A tryptophan, lying on a strand next to a second tryptophan and near a third, is the most distinctive residue of this site on a bacterial DUF4268 domain-containing protein. Polar and charged side chains border this aromatic surface. The binder is a 67-residue minibinder. All structures and changes in binding described here are computed predictions, not measurements.

Target sequence: MPGQGPARGPGMKASAFLEAVRGHLPALMPEGLRDFRWRQAPSLLQVYYWYPAVHYELWLQRRHGLVELGLHFEGEREHNYRWASLLAGEMPRVLAELGRPAELEEWTGWWTRLHYTLPLSALDEGFARECARHLAHLVAVLQPLLDELRAVHGVPESRSTGPPRVRRHRPAARA

Starting binder: MLSEEGKKKVEALRRYMESRPAVASVRVEGDSLVVTRRDGVYNLFVPYSEVAEMTDEQIDHIKAQVD

Co-folded model of the target and the binder:
């Protein structure tokens, strides 16, 4: 009769959920991008190819009932803003290829990100596979573009070894 | 030029980060907290003045990074 296990199973702990997401990624990543590096904390998973300051992130915002999925630039301010500026010129193409709304923004005054959110669902295998598909799709759309932009513009690697130079953004003209 | 509220936010965040097993060190460099995690690949630079202006979500993300 039932070759069928529980449909979604009871929820798992956040760390186990993130391990499950990561475990699905190799089969979902484009060829040539399956040898990713990663970092995991209890509520977030980061995937990167160059260096950790430029990474794709899944972040469980359990207090808000949301999961954030995005590409983060977490180096020094000039690095992050340079990348945000380059991506801004590509956003119509990026949004078309993603097939869903996403926001490119200054986030913390010196970090920038391109992201969207999903409603937080039960932390089960089905949702883990869904999140892995979202991450792999972000990688498939964005990593080739990042590689191209870095080669064309000669953007140096982030320097994470000194205090960032913080510049206040002026409230200025809207254009 | 931090307000008392801003100073309390910075102090609370520093104490939180110093308590995390994943954190190797927290130090002050100029106007920033510099956080070295035990995975060791890059440092987090958290400027004092930005902490005072961060939303709860942004603070939560910094905390998540060091958990």
């Amino acid at each position: 009769m039932p070759g069928q296990g529980p449909a979604r199973g009871p929820g798992m702990k956040a760390s186990a959920f993130l391990e499950a997401v990561r475990g699905h990624l190799p089969a979902l990543m484009p060829e040539g991008l399956r040898d990713f590096r990663w970092r995991q904390a209890p509520s977030l998973l980061q995937v990167y190819y160059w260096y950790p300051a430029v990474h794709y992130e899944l972040w469980l915002q359990r207090r808000h009932g949301l999961v954030e999925l995005g590409l983060h630039f977490e180096g020094e301010r000039e690095h992050n803003y340079r990348w945000a500026s380059l991506l801004a010129g590509e956003m119509p193409r990026v949004l078309a290829e993603l097939g869903r709304p996403a926001e490119l923004e200054e986030w913390t005054g010196w970090w920038t990100r391109l992201h969207y959110t999903l409603p937080l669902s039960a932390l089960d295998e089905g949702f883990a596979r869904e999140c892995a598909r979202h991450l792999a799709h972000l990688v498939a759309v964005l990593q080739p573009l990042l590689d191209e932009l870095r080669a064309v513009h000669g953007v140096p690697e982030s320097r994470s070894t000194g205090p960032p130079r913080v510049r206040r953004h002026r409230p200025a003209a809207r254009a | 030029m931090l307000s008392e509220e801003g100073k309390k936010k910075v102090e609370a965040l520093r104490r939180y980060m110093e308590s995390r097993p994943a954190v190797a060190s927290v130090r002050v460099e100029g106007d920033s907290l510099v956080v070295t995690r035990r995975d060791g690949v890059y440092n987090l630079f958290v400027p004092y003045s930005e902490v005072a202006e961060m939303t709860d979500e942004q603070i939560d993300h910094i905390k998540a990074q060091v958990d």

In the starting model, the binder's strand 3, helix 2 and helix 3 gather around target W107, W110 and W111. Helix 3 also reaches target W59 and a polar patch formed by target Q46, E57 and E74, while binder D39 pairs with target R39. Each variant is made from the baseline, the best design so far, and compared with it.

In the Q58D variant, predicted recognition of the target is far poorer than in the baseline. Binder Q58, on helix 3, lies against target W107 and T108 and hydrogen-bonds to the W107 backbone. With aspartate there, the binder cannot be placed reliably. A shorter, charged side chain probably covers this surface less well and is costly to withdraw from water.

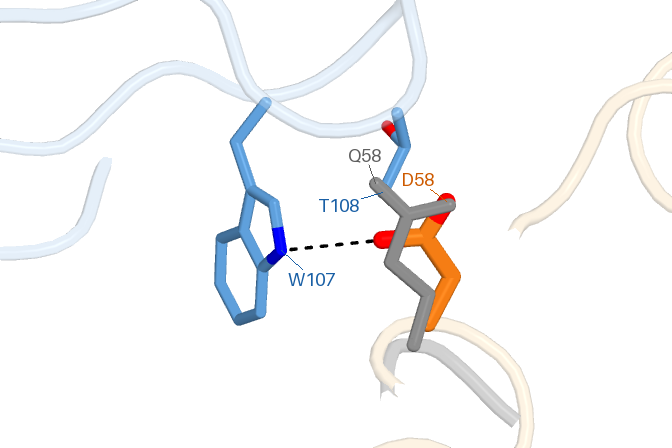
Q58D beside target W107 and T108, with the old side chain in gray, the new one in orange and target residues in blue. These views use one predicted model apiece and draw its polar contacts as dashes; the text goes by what most predictions agree on, which may be fewer bonds.

Variant D56S is predicted to be affinity-preserving. Binder D56, on helix 3, only grazes target R63, and serine keeps no lasting contact with the target. Binder E50 and M54 lose their contacts with target W110 at no evident cost. The charge at position 56 appears to contribute little, and the starting design remains the baseline.

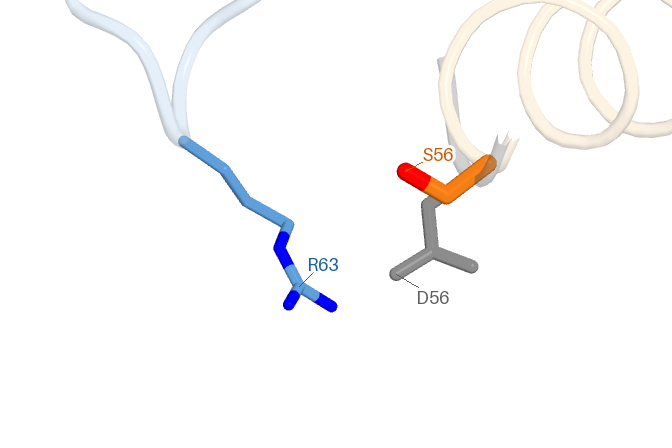
D56S, shown with target R63.

Against the target, the E29D/H61F/Q65N variant is predicted to perform far worse than the baseline. Binder E29, on strand 1, is outside the interface, but the other mutations replace polar contacts on helix 3. Binder H61 hydrogen-bonds to target E57 while resting against target W59 and W107, and binder Q65 hydrogen-bonds to target Q46 and E74. The variant yields no dependable bound structure. Phenylalanine cannot supply histidine's hydrogen bond, and asparagine has less reach than glutamine, though the separate effects are unknown.

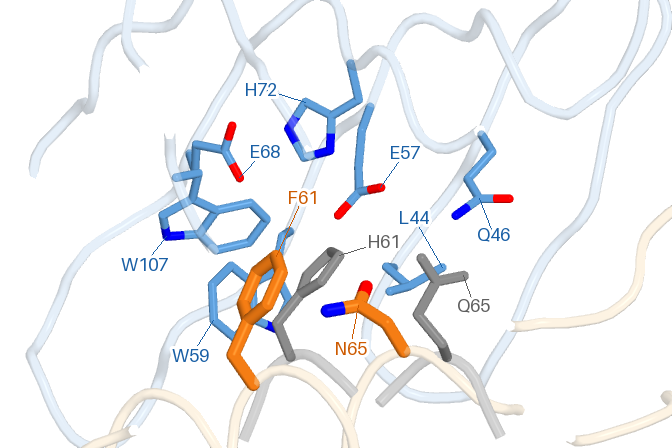
H61F and Q65N, with the variant laid onto the earlier design's pose, among target L44, Q46, E57, W59, E68, H72 and W107.

Variant I62T gives a large predicted affinity loss. Binder I62, on helix 3, rests against target W111, and with threonine the model finds no convincing placement. The likely reason is that a smaller, partly polar side chain is a poor partner for the indole ring.

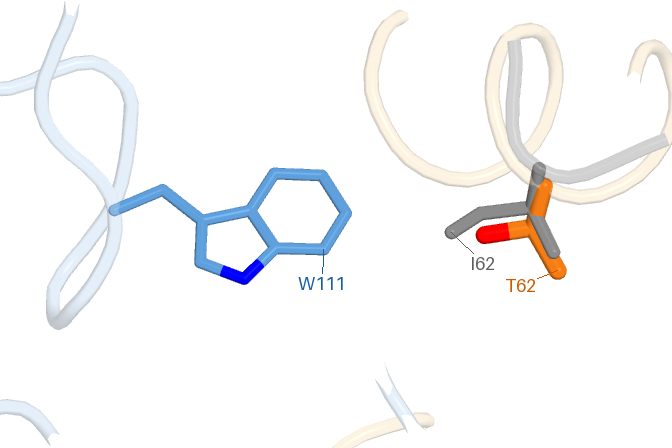
I62T next to target W111.

T36S/Q65H: a better binder, by prediction. Binder position 36, on strand 2, has no persistent target contact before or after. Binder H65 retains glutamine's hydrogen bonds to target Q46 and E74, along with the backbone bond to target R39, and adds packing against target L44, E74 and W111. Elsewhere, binder V46 meets target W110 and binder E57 meets target W107. Binder H61 gains a hydrogen bond to target W107 but packs less against target E57, and binder Q58 loses its bond to the W107 backbone. A ring that both packs and hydrogen-bonds plausibly suits this border between polar and aromatic surface, although Q65H is not tested alone. Both mutations enter the baseline.

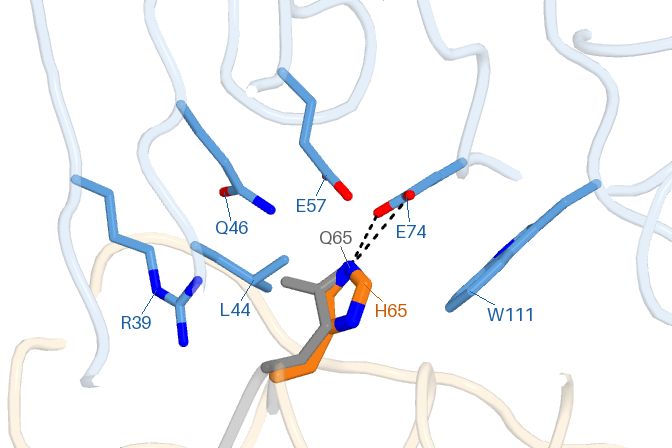
Q65H among target R39, L44, Q46, E57, E74 and W111.

Applied to the baseline, V41P/I62M strongly disfavors predicted binding. Binder V41, in a loop, touches target R39 and P52, and binder I62 now touches both target W110 and W111. Neither replacement stays in contact. The binder shifts, gaining a salt bridge from its E57 to target R113 but losing the one from its D39 to target R39. Proline may distort the loop, and flexible methionine may fit the tryptophans less well than branched isoleucine.

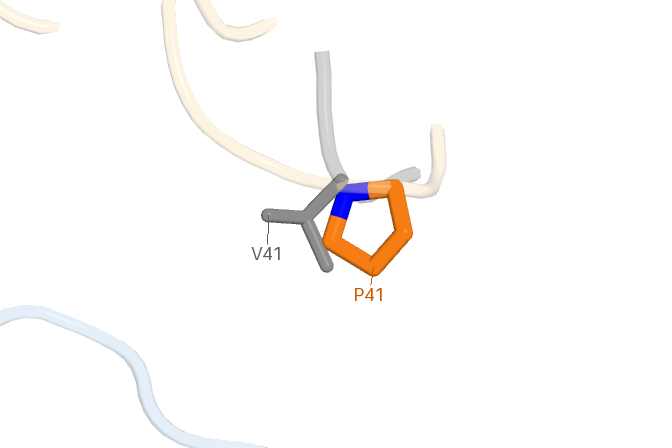
V41P, with the old binder laid onto the new pose and no target residue close enough to be drawn.

In the N43D/D60N/H65N variant, modelled recognition of the target is poorer than in the baseline. Binder N43, in a loop, hydrogen-bonds to the backbone of target G162 and touches target P164, whereas aspartate only brushes target S160. Neutralizing binder D60 on helix 3 removes its salt bridge with target R63. Binder N65 keeps the bonds to target R39 and Q46, but gives up the bond to target E74 and the ring's packing. Each mutation thins the interface, so any of them could contribute.

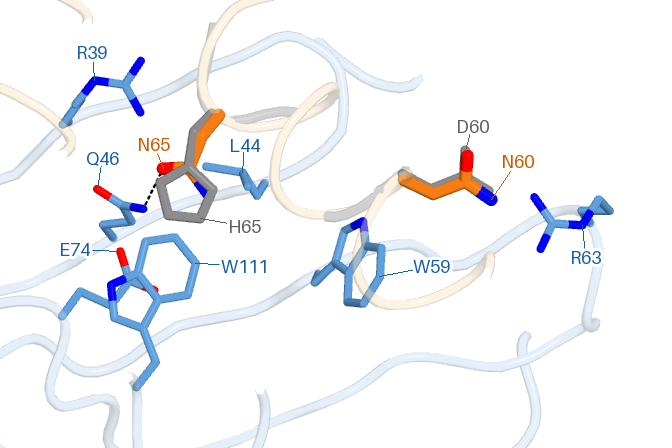
H65N and D60N with target R39, L44, Q46, W59, R63, E74 and W111.

Variant F45L/E57S/H65R is computed to be sharply affinity-lowering. On strand 3, binder L45 keeps the contacts of phenylalanine. On helix 3, serine at 57 no longer reaches target W59 and W107. Binder R65 forms salt bridges with target E57 and E74 and a hydrogen bond to target H72, but drops the bond to target Q46. Binder Q58 also comes away from target W107 and T108, and binder H61 loses its bond to target E57. The new charge pairs apparently do not repay the disturbance along helix 3.

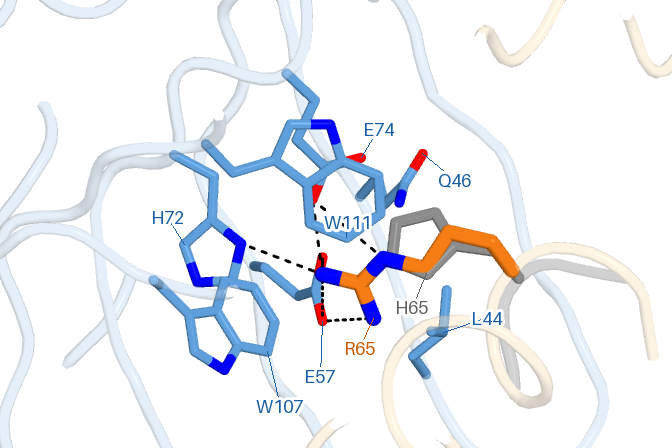
H65R among target L44, Q46, E57, H72, E74, W107 and W111.

Against the target, the V41Y/V46L/Q58F variant performs far worse than the baseline in the prediction. Binder F58 adds target W111 to glutamine's partners, but the whole binder moves. Binder Y41 leaves target R39 and P52, binder L46 on strand 3 trades target W110 for P164, and the salt bridge to target R39 breaks. Every replacement is larger, which suggests that the original fit cannot absorb the combined bulk.

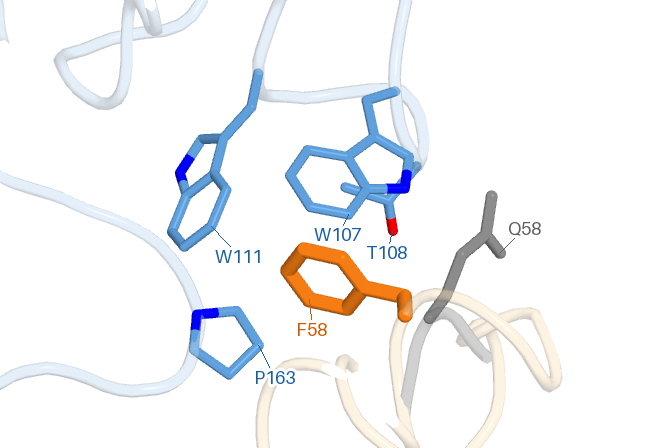
Q58F with target W107, T108, W111 and P163.

Variant E50G/V66D leads to a large loss of predicted affinity. Binder E50, on helix 2, leans on target W110, while binder V66, on helix 3, has no regular target contact. No trustworthy placement emerges for the variant. Glycine removes a packing side chain and can loosen a helix, and aspartate in place of valine might upset the binder's own fold.

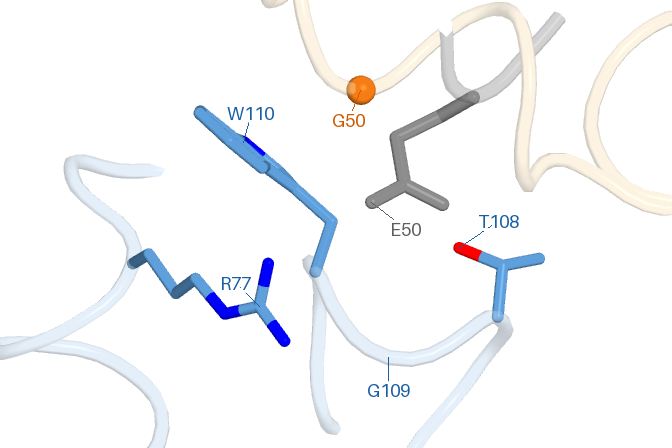
E50G near target R77, T108, G109 and W110.

E57L: a better predicted binder. Binder position 57 lies against target W59 and W107 both before and after, so no new partner explains the gain. Leucine presumably offers these rings a better nonpolar surface and avoids partly burying a charge. That reading also fits the small, polar serine losing touch with both rings. E57L joins T36S/Q65H in the baseline.

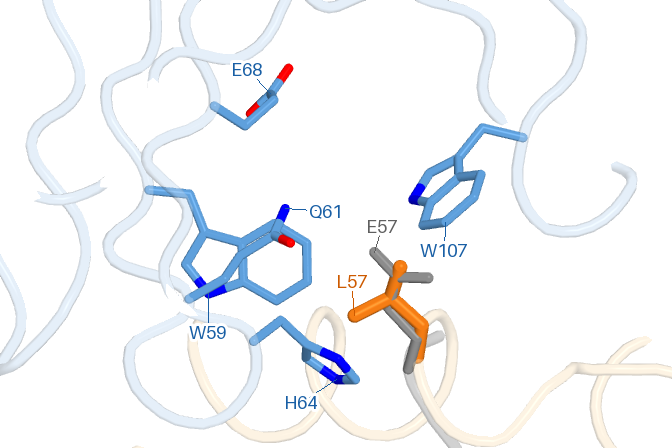
E57L with target W59, Q61, H64, E68 and W107.

Applied to the baseline, L44A/M54F is expected to disfavor binding heavily. Trimming binder L44 on strand 3 removes its contact with target W111. Binder M54, in a loop, lies on target W110, whereas phenylalanine meets target T108 instead. Binder E50 also parts from target G109 and W110, and binder V41 from target P52. Uncovering the adjacent tryptophans is a likely cause, with each mutation's share unresolved.

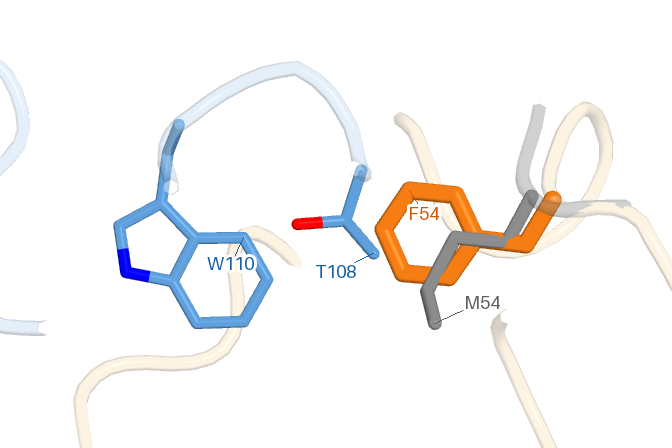
M54F beside target T108 and W110.

In the F45V/Y48M/E53K variant, predicted recognition of the target is improved over the baseline. Binder V45 keeps the backbone hydrogen bond to target W110 and gives up phenylalanine's contact with target S160. Binder positions 48 and 53, on helix 2, make no sustained target contact in either form. Binder Y42 exchanges a hydrogen bond to target E74 for packing against target R39. These contacts do not explain the gain, and all three mutations are carried forward together.

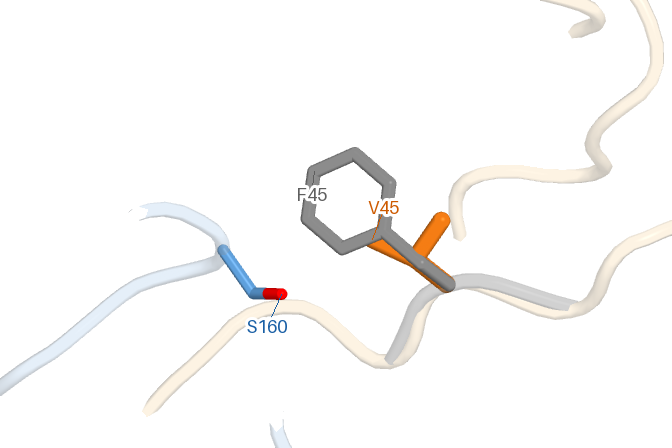
F45V, shown with target S160.

Variant Q58L is predicted to be strongly affinity-lowering. Leucine touches target W107 and T108 just as glutamine does, and the visible loss is binder I62's contact with target W110. That seems little for so large an effect. Since the aspartate and phenylalanine variants also fare badly, the position may need glutamine's particular shape and neutral, polar tip. The baseline keeps Q58.

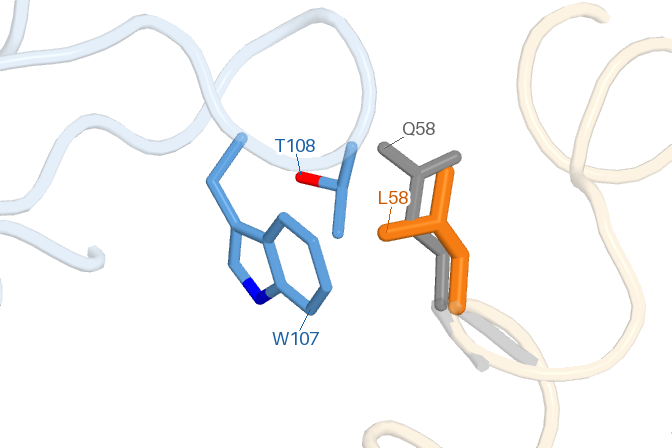
Q58L beside target W107 and T108.

Against the target, the H61R variant is modelled as performing worse than the baseline. Binder H61 hydrogen-bonds to target E57 and W107 and sits against target W59 and W111. Arginine forms salt bridges with target E57 and E74 and stretches across target L44, W59, W107 and W111. However, binder V45 loses its backbone bond to target W110, binder V41 leaves target P52, and binder H65 leaves target L44. The long side chain seems to reach the acidic residues at the expense of the fit elsewhere, and it is not kept.

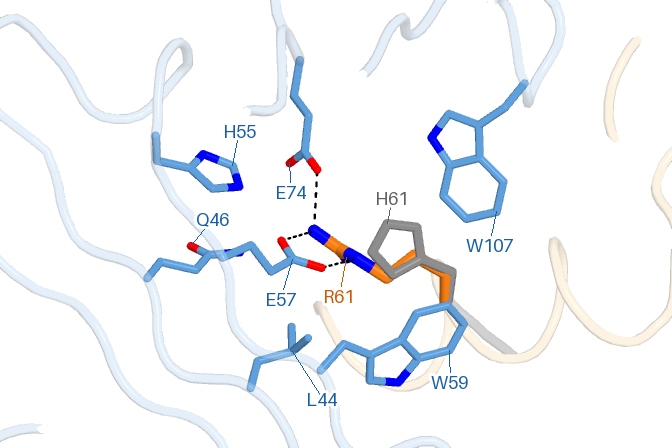
H61R among target L44, Q46, H55, E57, W59, E74 and W107.

The best design overall is T36S/F45V/Y48M/E53K/E57L/Q65H. Its predicted binding is far better than that of the starting design, and its interface is modelled with confidence.

Final binder: MLSEEGKKKVEALRRYMESRPAVASVRVEGDSLVVSRRDGVYNLVVPMSEVAKMTDLQIDHIKAHVD

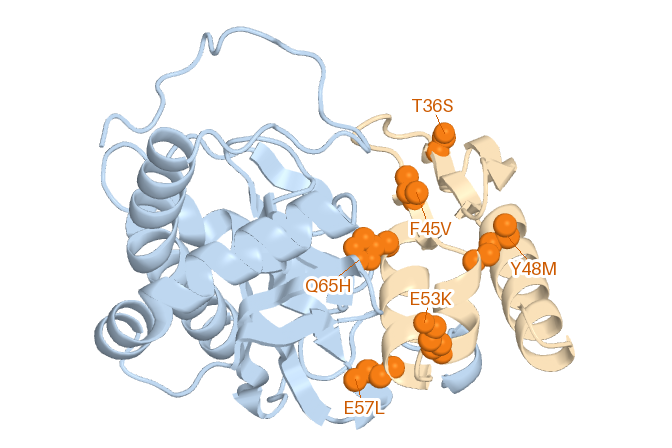
The whole final complex, with the target in pale blue, the binder in pale orange and side chains that differ from the start as orange spheres.

The predictions favor a binder that keeps the target's tryptophans covered. Leucine at binder position 57, against target W59 and W107, is the one gain traced to a single mutation. Isoleucine at binder 62 spans target W110 and W111, supported by binder L44 on W111 and binder V46, P47, E50 and M54 around W110. Binder position 45 bonds to target W110 through its backbone and does not need an aromatic side chain.

Where the aromatic surface meets target Q46, E57 and E74, the predictions favor histidines at binder 61 and 65, which both pack and hydrogen-bond. Binder 58 does best as glutamine, so the benefit of leucine at 57 does not extend to its neighbor. The favored designs also retain the salt bridges from binder D39 to target R39 and from binder D60 to target R63.

On the evidence of single mutations, the binder substitutions to avoid are aspartate or leucine at 58, threonine at 62 and arginine at 61. Combined mutations argue, less directly, against shrinking 44, 50 or 57, putting proline or tyrosine at 41, and using asparagine or arginine at 65. In these models, new salt bridges do not make up for disturbing the fit around the tryptophans.